# Reading a minibinder's interface with an AMMECR1 domain

The surface this minibinder covers on its target, a eukaryotic AMMECR1 domain-containing protein, spans strands, loops and helices, mixing aromatic side chains with charged ones.

Target sequence: MDSQNQLDLKILAAFCFNTLIAKLDKKELPNYPDGLEDPKYPIFVTWTKGPESDLRGCIGTFQGQRLSKILGQYSLISALQDDRFDPISKAEVPELQVGVSLLVNFTSIQDPLAWEVGKHGIEISFEKNGRPYNGTFLPEVAPEQGWDQRETLEYLVRKAGYSKGFESVRDSMRAKTYESLKVKMSFDEYVKFKGL

Starting binder, 67 residues: MLTVDELIEKARRENPHFYLQVSAVKKKGKWYLIILVSDGSFKKYKQEITEEEAKEFKRKYPAYNFR

Computed backbone of the complex, before any changes:
Amino acid sequence: MDSQNQLDLKILAAFCFNTLIAKLDKKELPNYPDGLEDPKYPIFVTWTKGPESDLRGCIGTFQGQRLSKILGQYSLISALQDDRFDPISKAEVPELQVGVSLLVNFTSIQDPLAWEVGKHGIEISFEKNGRPYNGTFLPEVAPEQGWDQRETLEYLVRKAGYSKGFESVRDSMRAKTYESLKVKMSFDEYVKFKGL
Amino acid sequence: MLTVDELIEKARRENPHFYLQVSAVKKKGKWYLIILVSDGSFKKYKQEITEEEAKEFKRKYPAYNFR
Repeated sequence: MDSQNQLDLKILAAFCFNTLIAKLDKKELPNYPDGLEDPKYPIFVTWTKGPESDLRGCIGTFQGQRLSKILGQYSLISALQDDRFDPISKAEVPELQVGVSLLVNFTSIQDPLAWEVGKHGIEISFEKNGRPYNGTFLPEVAPEQGWDQRETLEYLVRKAGYSKGFESVRDSMRAKTYESLKVKMSFDEYVKFKGL
Repeated sequence: MLTVDELIEKARRENPHFYLQVSAVKKKGKWYLIILVSDGSFKKYKQEITEEEAKEFKRKYPAYNFR
């Protein structure tokens, strides 16, 4: 990853903080940064809190849309509307970190096991008895759980709603890999980045 | 009122082209099943469940969120 790509990703993370802070201060939301590219990506925005980076909110979409349309939106949804958590309060902001994940390089694979734990997210689809089944795990899931590829697919088939195991649908399954371009920014880093 | 499995199946049936984020969470002493559809509109299903239902959820769906 070259240094210009890392700078652009930091601008996206800082924008998420700008948007959240403006919302919590009841001010006009910022516009997407001028001069920054505005491609379409599926995204996830993650808020973590405290020195151990405890999960505080994480919402995203697999429907690729322009970043100018969805990045601010999902920064707020992840902070304020992830029902697993109470809405993030203004007082919490100095303890936060934001993560922005852009989902890239969706690639069909022939063997559903032929992907790399820690690098790839995995998407599956299959049909059984006229019913469609779909599921995905983001790249972080398998390594965080300590799963190899087979374990991941066993759980993924269950997540998709099918109870009879990966091997029973392996031959009919379509699989894709994808990757995550990620940036993480703490509030302290955000302040230094913006000169605040 | 639907069982945990019936609500998950309903959400999946009504949203066949989208991924679901399924969570069992405890908030202020009460358990909830929460299903978010990843469709950009933030369609949600939310239902209070018992502690016994939450424990069965954790056992049956280790790949879903349990908090």

All structures and effects on binding here are computed, not measured. Each mutant is ranked against the working design, the best so far. Residues belong to the binder unless labelled as the target's.

## The loop after helix 1 and its neighbours

Problem: Would Phe18Ser with Gln21Lys be expected to raise or lower binding?

Solution: Lower it sharply, the prediction says. Phe18 originally rests against target Gln63, while Gln21, on strand 1, grazes target Cys58, Ile59 and Arg84. The mutant cannot be placed reliably, so repulsion between lysine and that arginine is only a guess.

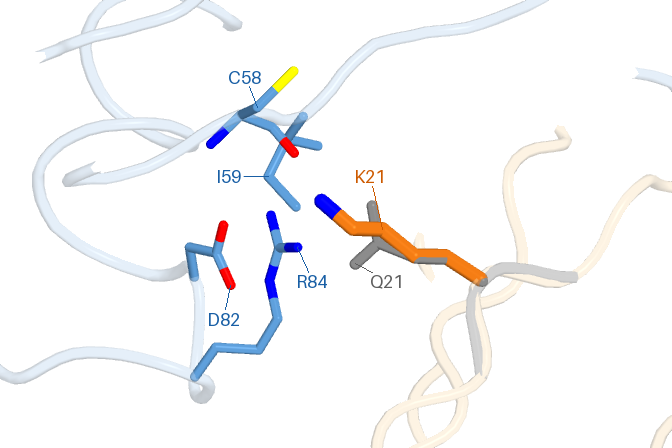
Gln21Lys, overlaid on the earlier pose near target Cys58 and Arg84, with the old side chain gray, the new orange and target residues blue. Dashes in these pictures mark polar contacts in a single prediction; the discussion ignores those that don't recur across predictions.

Problem: Is a mutant with the loop swaps Phe18Val, Ser38His and Ala63Gly likely to gain or lose affinity?

Solution: It is predicted to lose affinity. Beforehand, Phe18 meets target Gln63, Ser38 skims target Gly60 through Gln63, and Ala63 brushes target Tyr155. No dependable pose emerges to explain the loss.

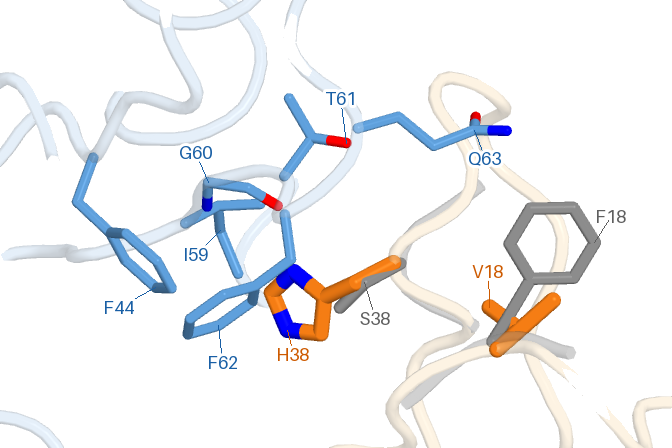
Ser38His and Phe18Val beside target Gly60, Thr61, Phe62 and Gln63.

Problem: How is binding affected by Phe18Val, Tyr19Lys and, on strand 2, Leu36Phe?

Solution: Very negatively, as modelled. Tyr19 lies against target Phe62 and Asn134 through Thr136, and hydrogen-bonds to target Glu123; Leu36 hardly reaches target Ile59. Lysine's charge may suit the tyrosine's site poorly, but the new pose is uncertain and any of these swaps could contribute.

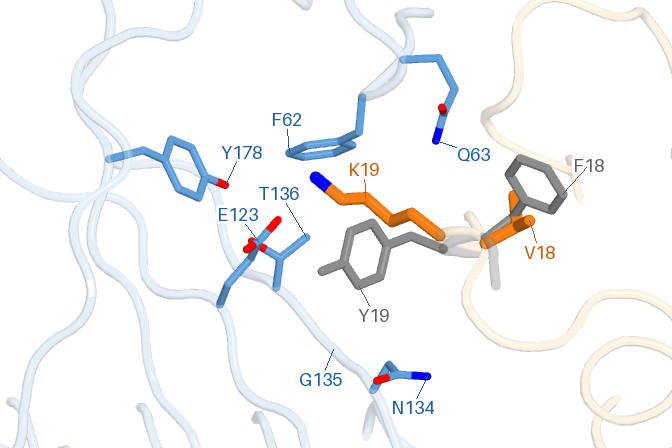
Tyr19Lys and Phe18Val, overlaid on the earlier pose near target Phe62, Gln63 and Glu123.

## The C-terminal loop and the central strands

Problem: Should Ala63Phe raise or lower binding?

Solution: Raise it greatly, by prediction. Alanine scarcely reaches target Tyr155, whereas phenylalanine settles against target Phe137, Tyr155, Arg158 and Lys159. Those aromatic rings and long side-chain stems plausibly welcome a large nonpolar partner. This mutant becomes the working design.

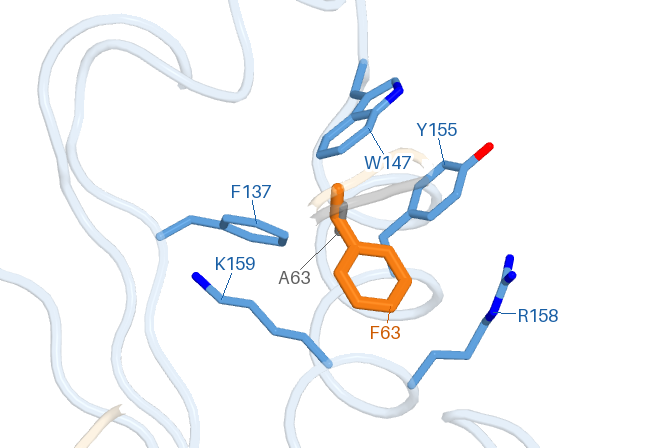
Ala63Phe among target Phe137, Tyr155, Arg158 and Lys159.

Problem: Is affinity likely to grow or shrink with Phe18Ser and Asn65Ile?

Solution: Neither; computed affinity roughly holds. Ser18 gives up the contact with target Gln63, suggesting that the ring is dispensable, while loop residue 65 leans on target Arg84 either way.

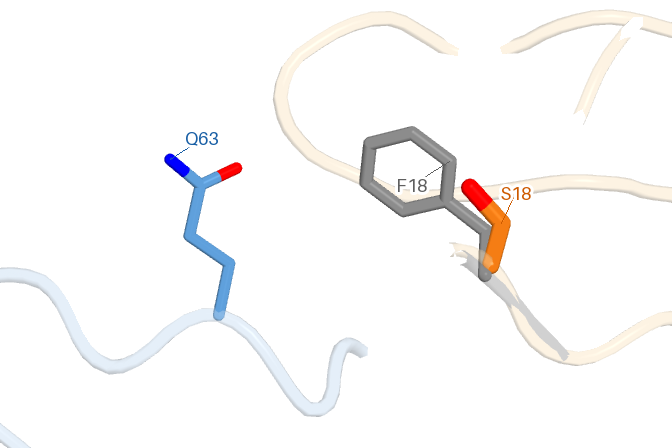
Phe18Ser near target Gln63.

Problem: How does binding respond to Ile34His with Pro62Met?

Solution: Negatively, in the prediction. His34, on strand 2, still touches target Asp83, and loop residue Met62 meets target Tyr155 more fully than proline. Elsewhere, Phe66 gains target Phe137 and Val141, but Phe18 leaves target Gln63 and Arg67 leaves target Phe85. These mixed changes offer no clear cause.

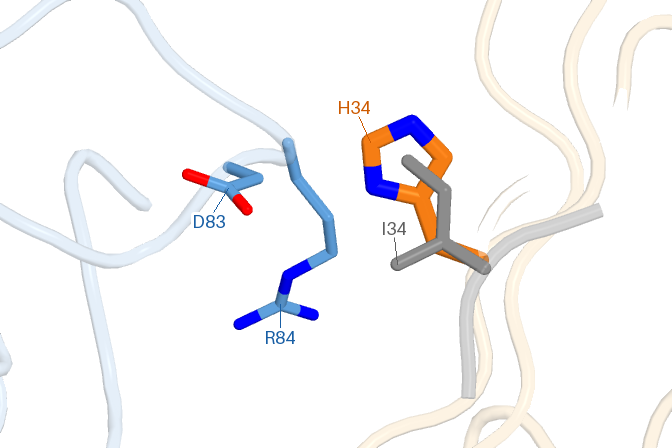
Ile34His beside target Asp83 and Arg84.

Problem: Would you expect Gly40Tyr to raise or lower binding?

Solution: Neither; predicted binding is about unchanged. Like glycine, tyrosine in this loop only skims the area around target Thr61 and Tyr74, apparently finding nowhere to bury its ring.

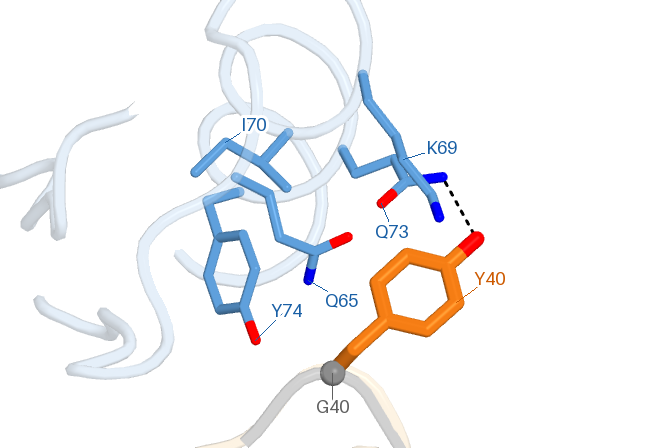
Gly40Tyr near target Gln65, Ile70, Gln73 and Tyr74.

Problem: Is a mutant carrying Asp39Leu, Phe42Tyr and Phe63Asp likely to gain or lose affinity?

Solution: A large loss is predicted, with no trustworthy pose. In the working design's loops, Asp39 makes only glancing contact, Phe42 rests on target Ile59, Ile77 and Gln81, and Phe63 covers the patch around target Phe137. A short, charged aspartate probably cannot replace that ring, though its effect is not isolated.

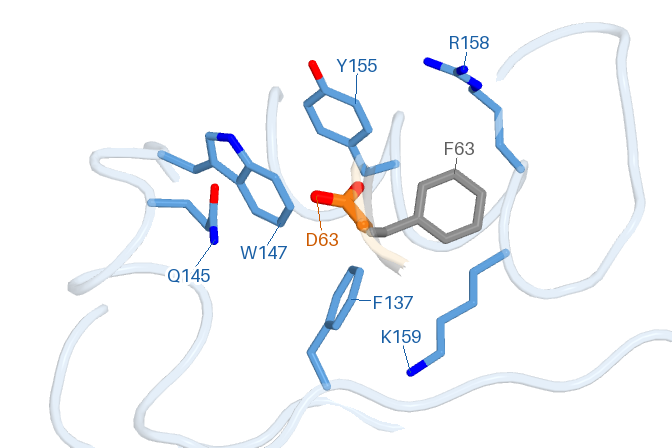
Phe63Asp, overlaid on the earlier pose near target Phe137, Tyr155 and Lys159.

## The target's strands and charged flanks

Problem: What do Phe18Ala, Tyr19Gln and Leu36Asn do to binding?

Solution: They improve it, as modelled. Gln19 loses target Glu123 but stays against target Phe62 and hydrogen-bonds to target Asn134 and the backbone of target Thr136. An amide, both donor and acceptor, may suit this strand. Ala18 releases target Gln63, Asn36 closes onto target Ile59, and Lys27 gains a salt bridge to target Asp86. All three swaps enter the working design and share the credit.

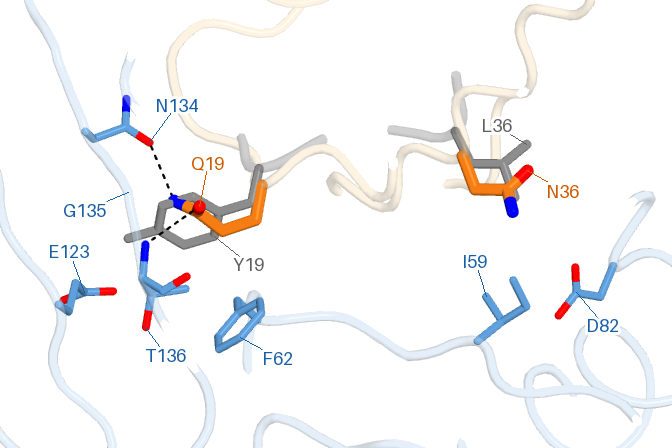
Tyr19Gln and Leu36Asn with target Ile59, Phe62, Asn134 and Thr136.

Problem: Would Arg12Met, Gln21Met and Lys44Arg strengthen or weaken binding?

Solution: Weaken it greatly, by prediction. On helix 1, Arg12 hydrogen-bonds to the backbone of target Lys159 and Ala160, as Gln21 does to that of target Cys58. The methionines offer only packing, which may explain the loss. Arg44, on strand 3, preserves the salt bridge to target Asp83.

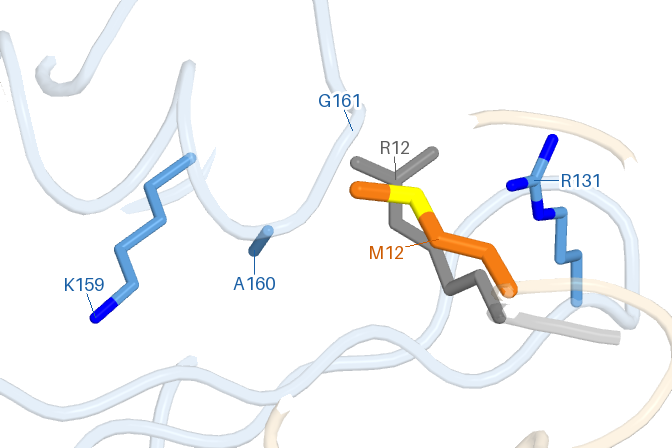
Arg12Met near target Arg131, Lys159, Ala160 and Gly161.

Problem: Is Lys27Ser with Ser38Ala likely to gain or lose affinity?

Solution: Neither; affinity is expected to hold. Ser27, on strand 1, drops lysine's links to target Asp83 and Asp86. Ala38 loses hydrogen bonds to target Gly60 and Tyr74, but its backbone pairs with that of target Phe62, perhaps compensating. Neither swap is kept.

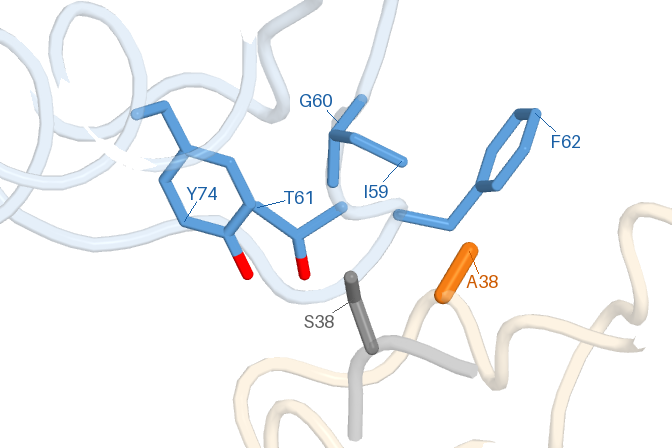
Ser38Ala beside target Gly60, Phe62 and Tyr74.

Problem: How is binding affected by Ile34Lys with Pro62Thr?

Solution: Predicted binding falls steeply, and the pose becomes uncertain. Ile34 ordinarily lies against target Asp83 and Arg84, and Pro62 against target Tyr155. Losing isoleucine's compact nonpolar shape or proline's rigidity could be responsible.

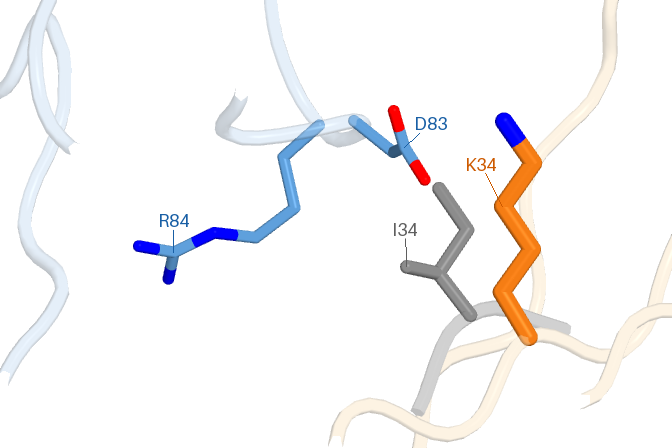
Ile34Lys beside target Asp83 and Arg84.

## The binder's loops and helices

Problem: Should Gly40Thr, Phe42Trp and Lys60Gln raise or lower binding?

Solution: Lower it, as computed. Thr40 adds contacts with target Gln63 and Gln65, Trp42 reaches target Gln81, and Gln60, on helix 2, keeps the backbone bond to target Arg158. However, Asn36 leaves target Ile59 and Ser38 shifts from target Gly60 toward target Phe62, so the added bulk may displace its neighbours.

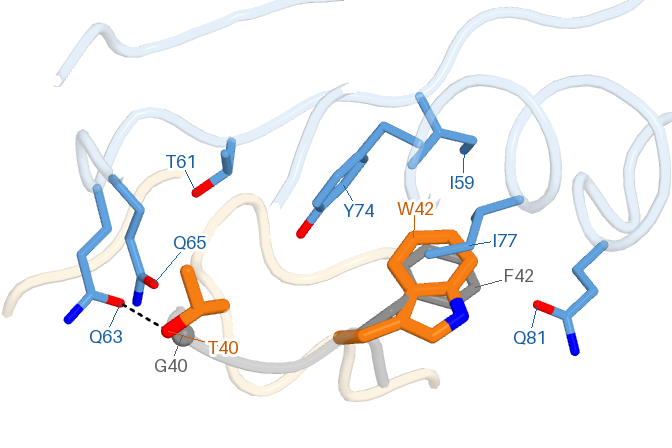
Phe42Trp and Gly40Thr with target Ile59, Gln63, Gln65, Ile77 and Gln81.

Problem: Is Gln19Met with Arg67Pro likely to gain or lose affinity?

Solution: A loss is predicted. Met19 occupies glutamine's site without its hydrogen bonds to target Asn134 and Thr136. At the chain's end, Pro67 trades target Phe85 for target Phe44, Leu138 and Lys159. The missing amide is a plausible cause, but so is that rearrangement.

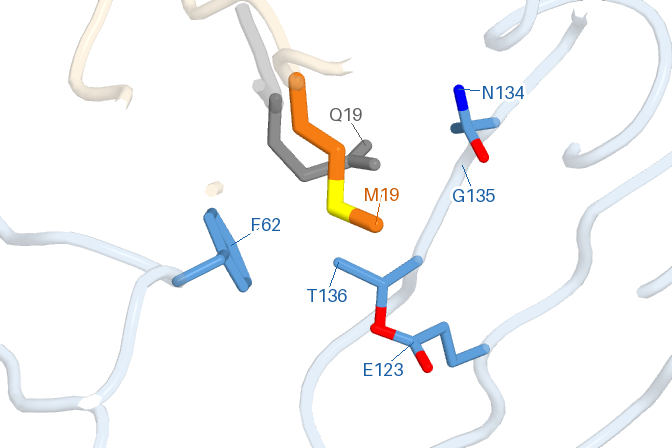
Gln19Met among target Phe62, Glu123, Asn134 and Thr136.

Problem: What does Glu9Asn do to binding?

Solution: Very little, in the model. Helix 1 loses its salt bridge to target Arg131, and Arg12 its bond to target Ala160. Water competes for surface charges, which may make this bridge worth little.

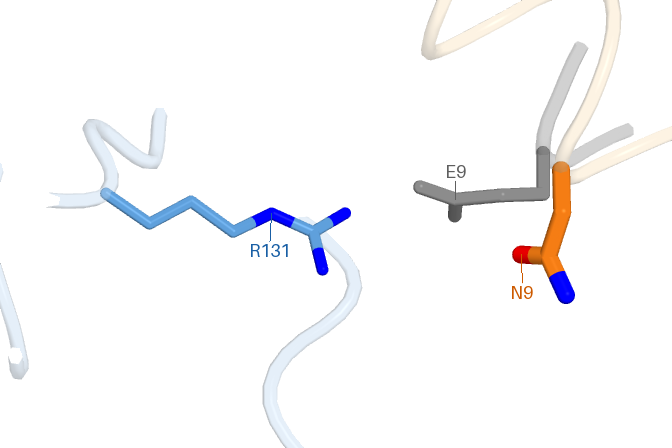
Glu9Asn near target Arg131.

Problem: Would Ser38Leu with Phe42Gly be expected to raise or lower binding?

Solution: Raise it, the prediction says. Leu38 exchanges serine's bonds to target Gly60 and Tyr74 for nonpolar contact with target Phe44 and Phe62, while its backbone bonds to target Thr61 and Phe62. Gly42 abandons target Ile59 and Ile77, perhaps freeing the loop to settle. The swaps join the working design together, their separate effects unknown.

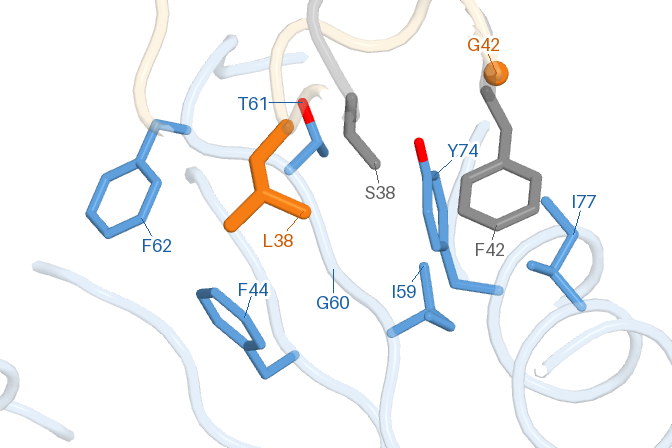
Ser38Leu and Phe42Gly with target Phe44, Ile59, Thr61, Phe62 and Ile77.

## The whole interface

The best design of the series carries Phe18Ala, Tyr19Gln, Leu36Asn, Ser38Leu, Phe42Gly and Ala63Phe. Its interface is confidently modelled, and its predicted binding far exceeds the starting binder's.

Its sequence: MLTVDELIEKARRENPHAQLQVSAVKKKGKWYLIINVLDGSGKKYKQEITEEEAKEFKRKYPFYNFR

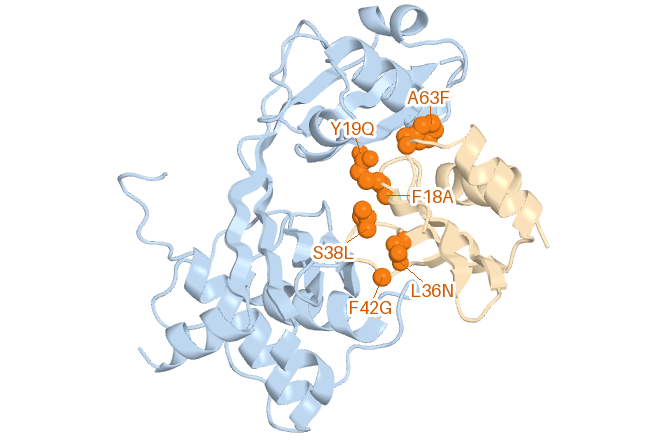
The whole complex, with the target pale blue, the binder pale orange and side chains that differ from the start as orange spheres.

What does this target want? Most clearly, the predictions favor a large aromatic side chain at binder position 63, against target Phe137 and Tyr155. On the evidence of combined swaps, they also favor a hydrogen-bonding amide at 19 and a nonpolar leucine at 38 paired with glycine at 42.

They support keeping Arg12 and Gln21, which bond to the target's backbone, and the nonpolar Ile34 and Pro62, while positions 9, 18, 27 and 65 appear more forgiving. The swaps to avoid, though each is seen only alongside others, include aspartate at 63, lysine at 19, 21 or 34, and methionine in place of the hydrogen-bonding side chains at 12, 19 and 21.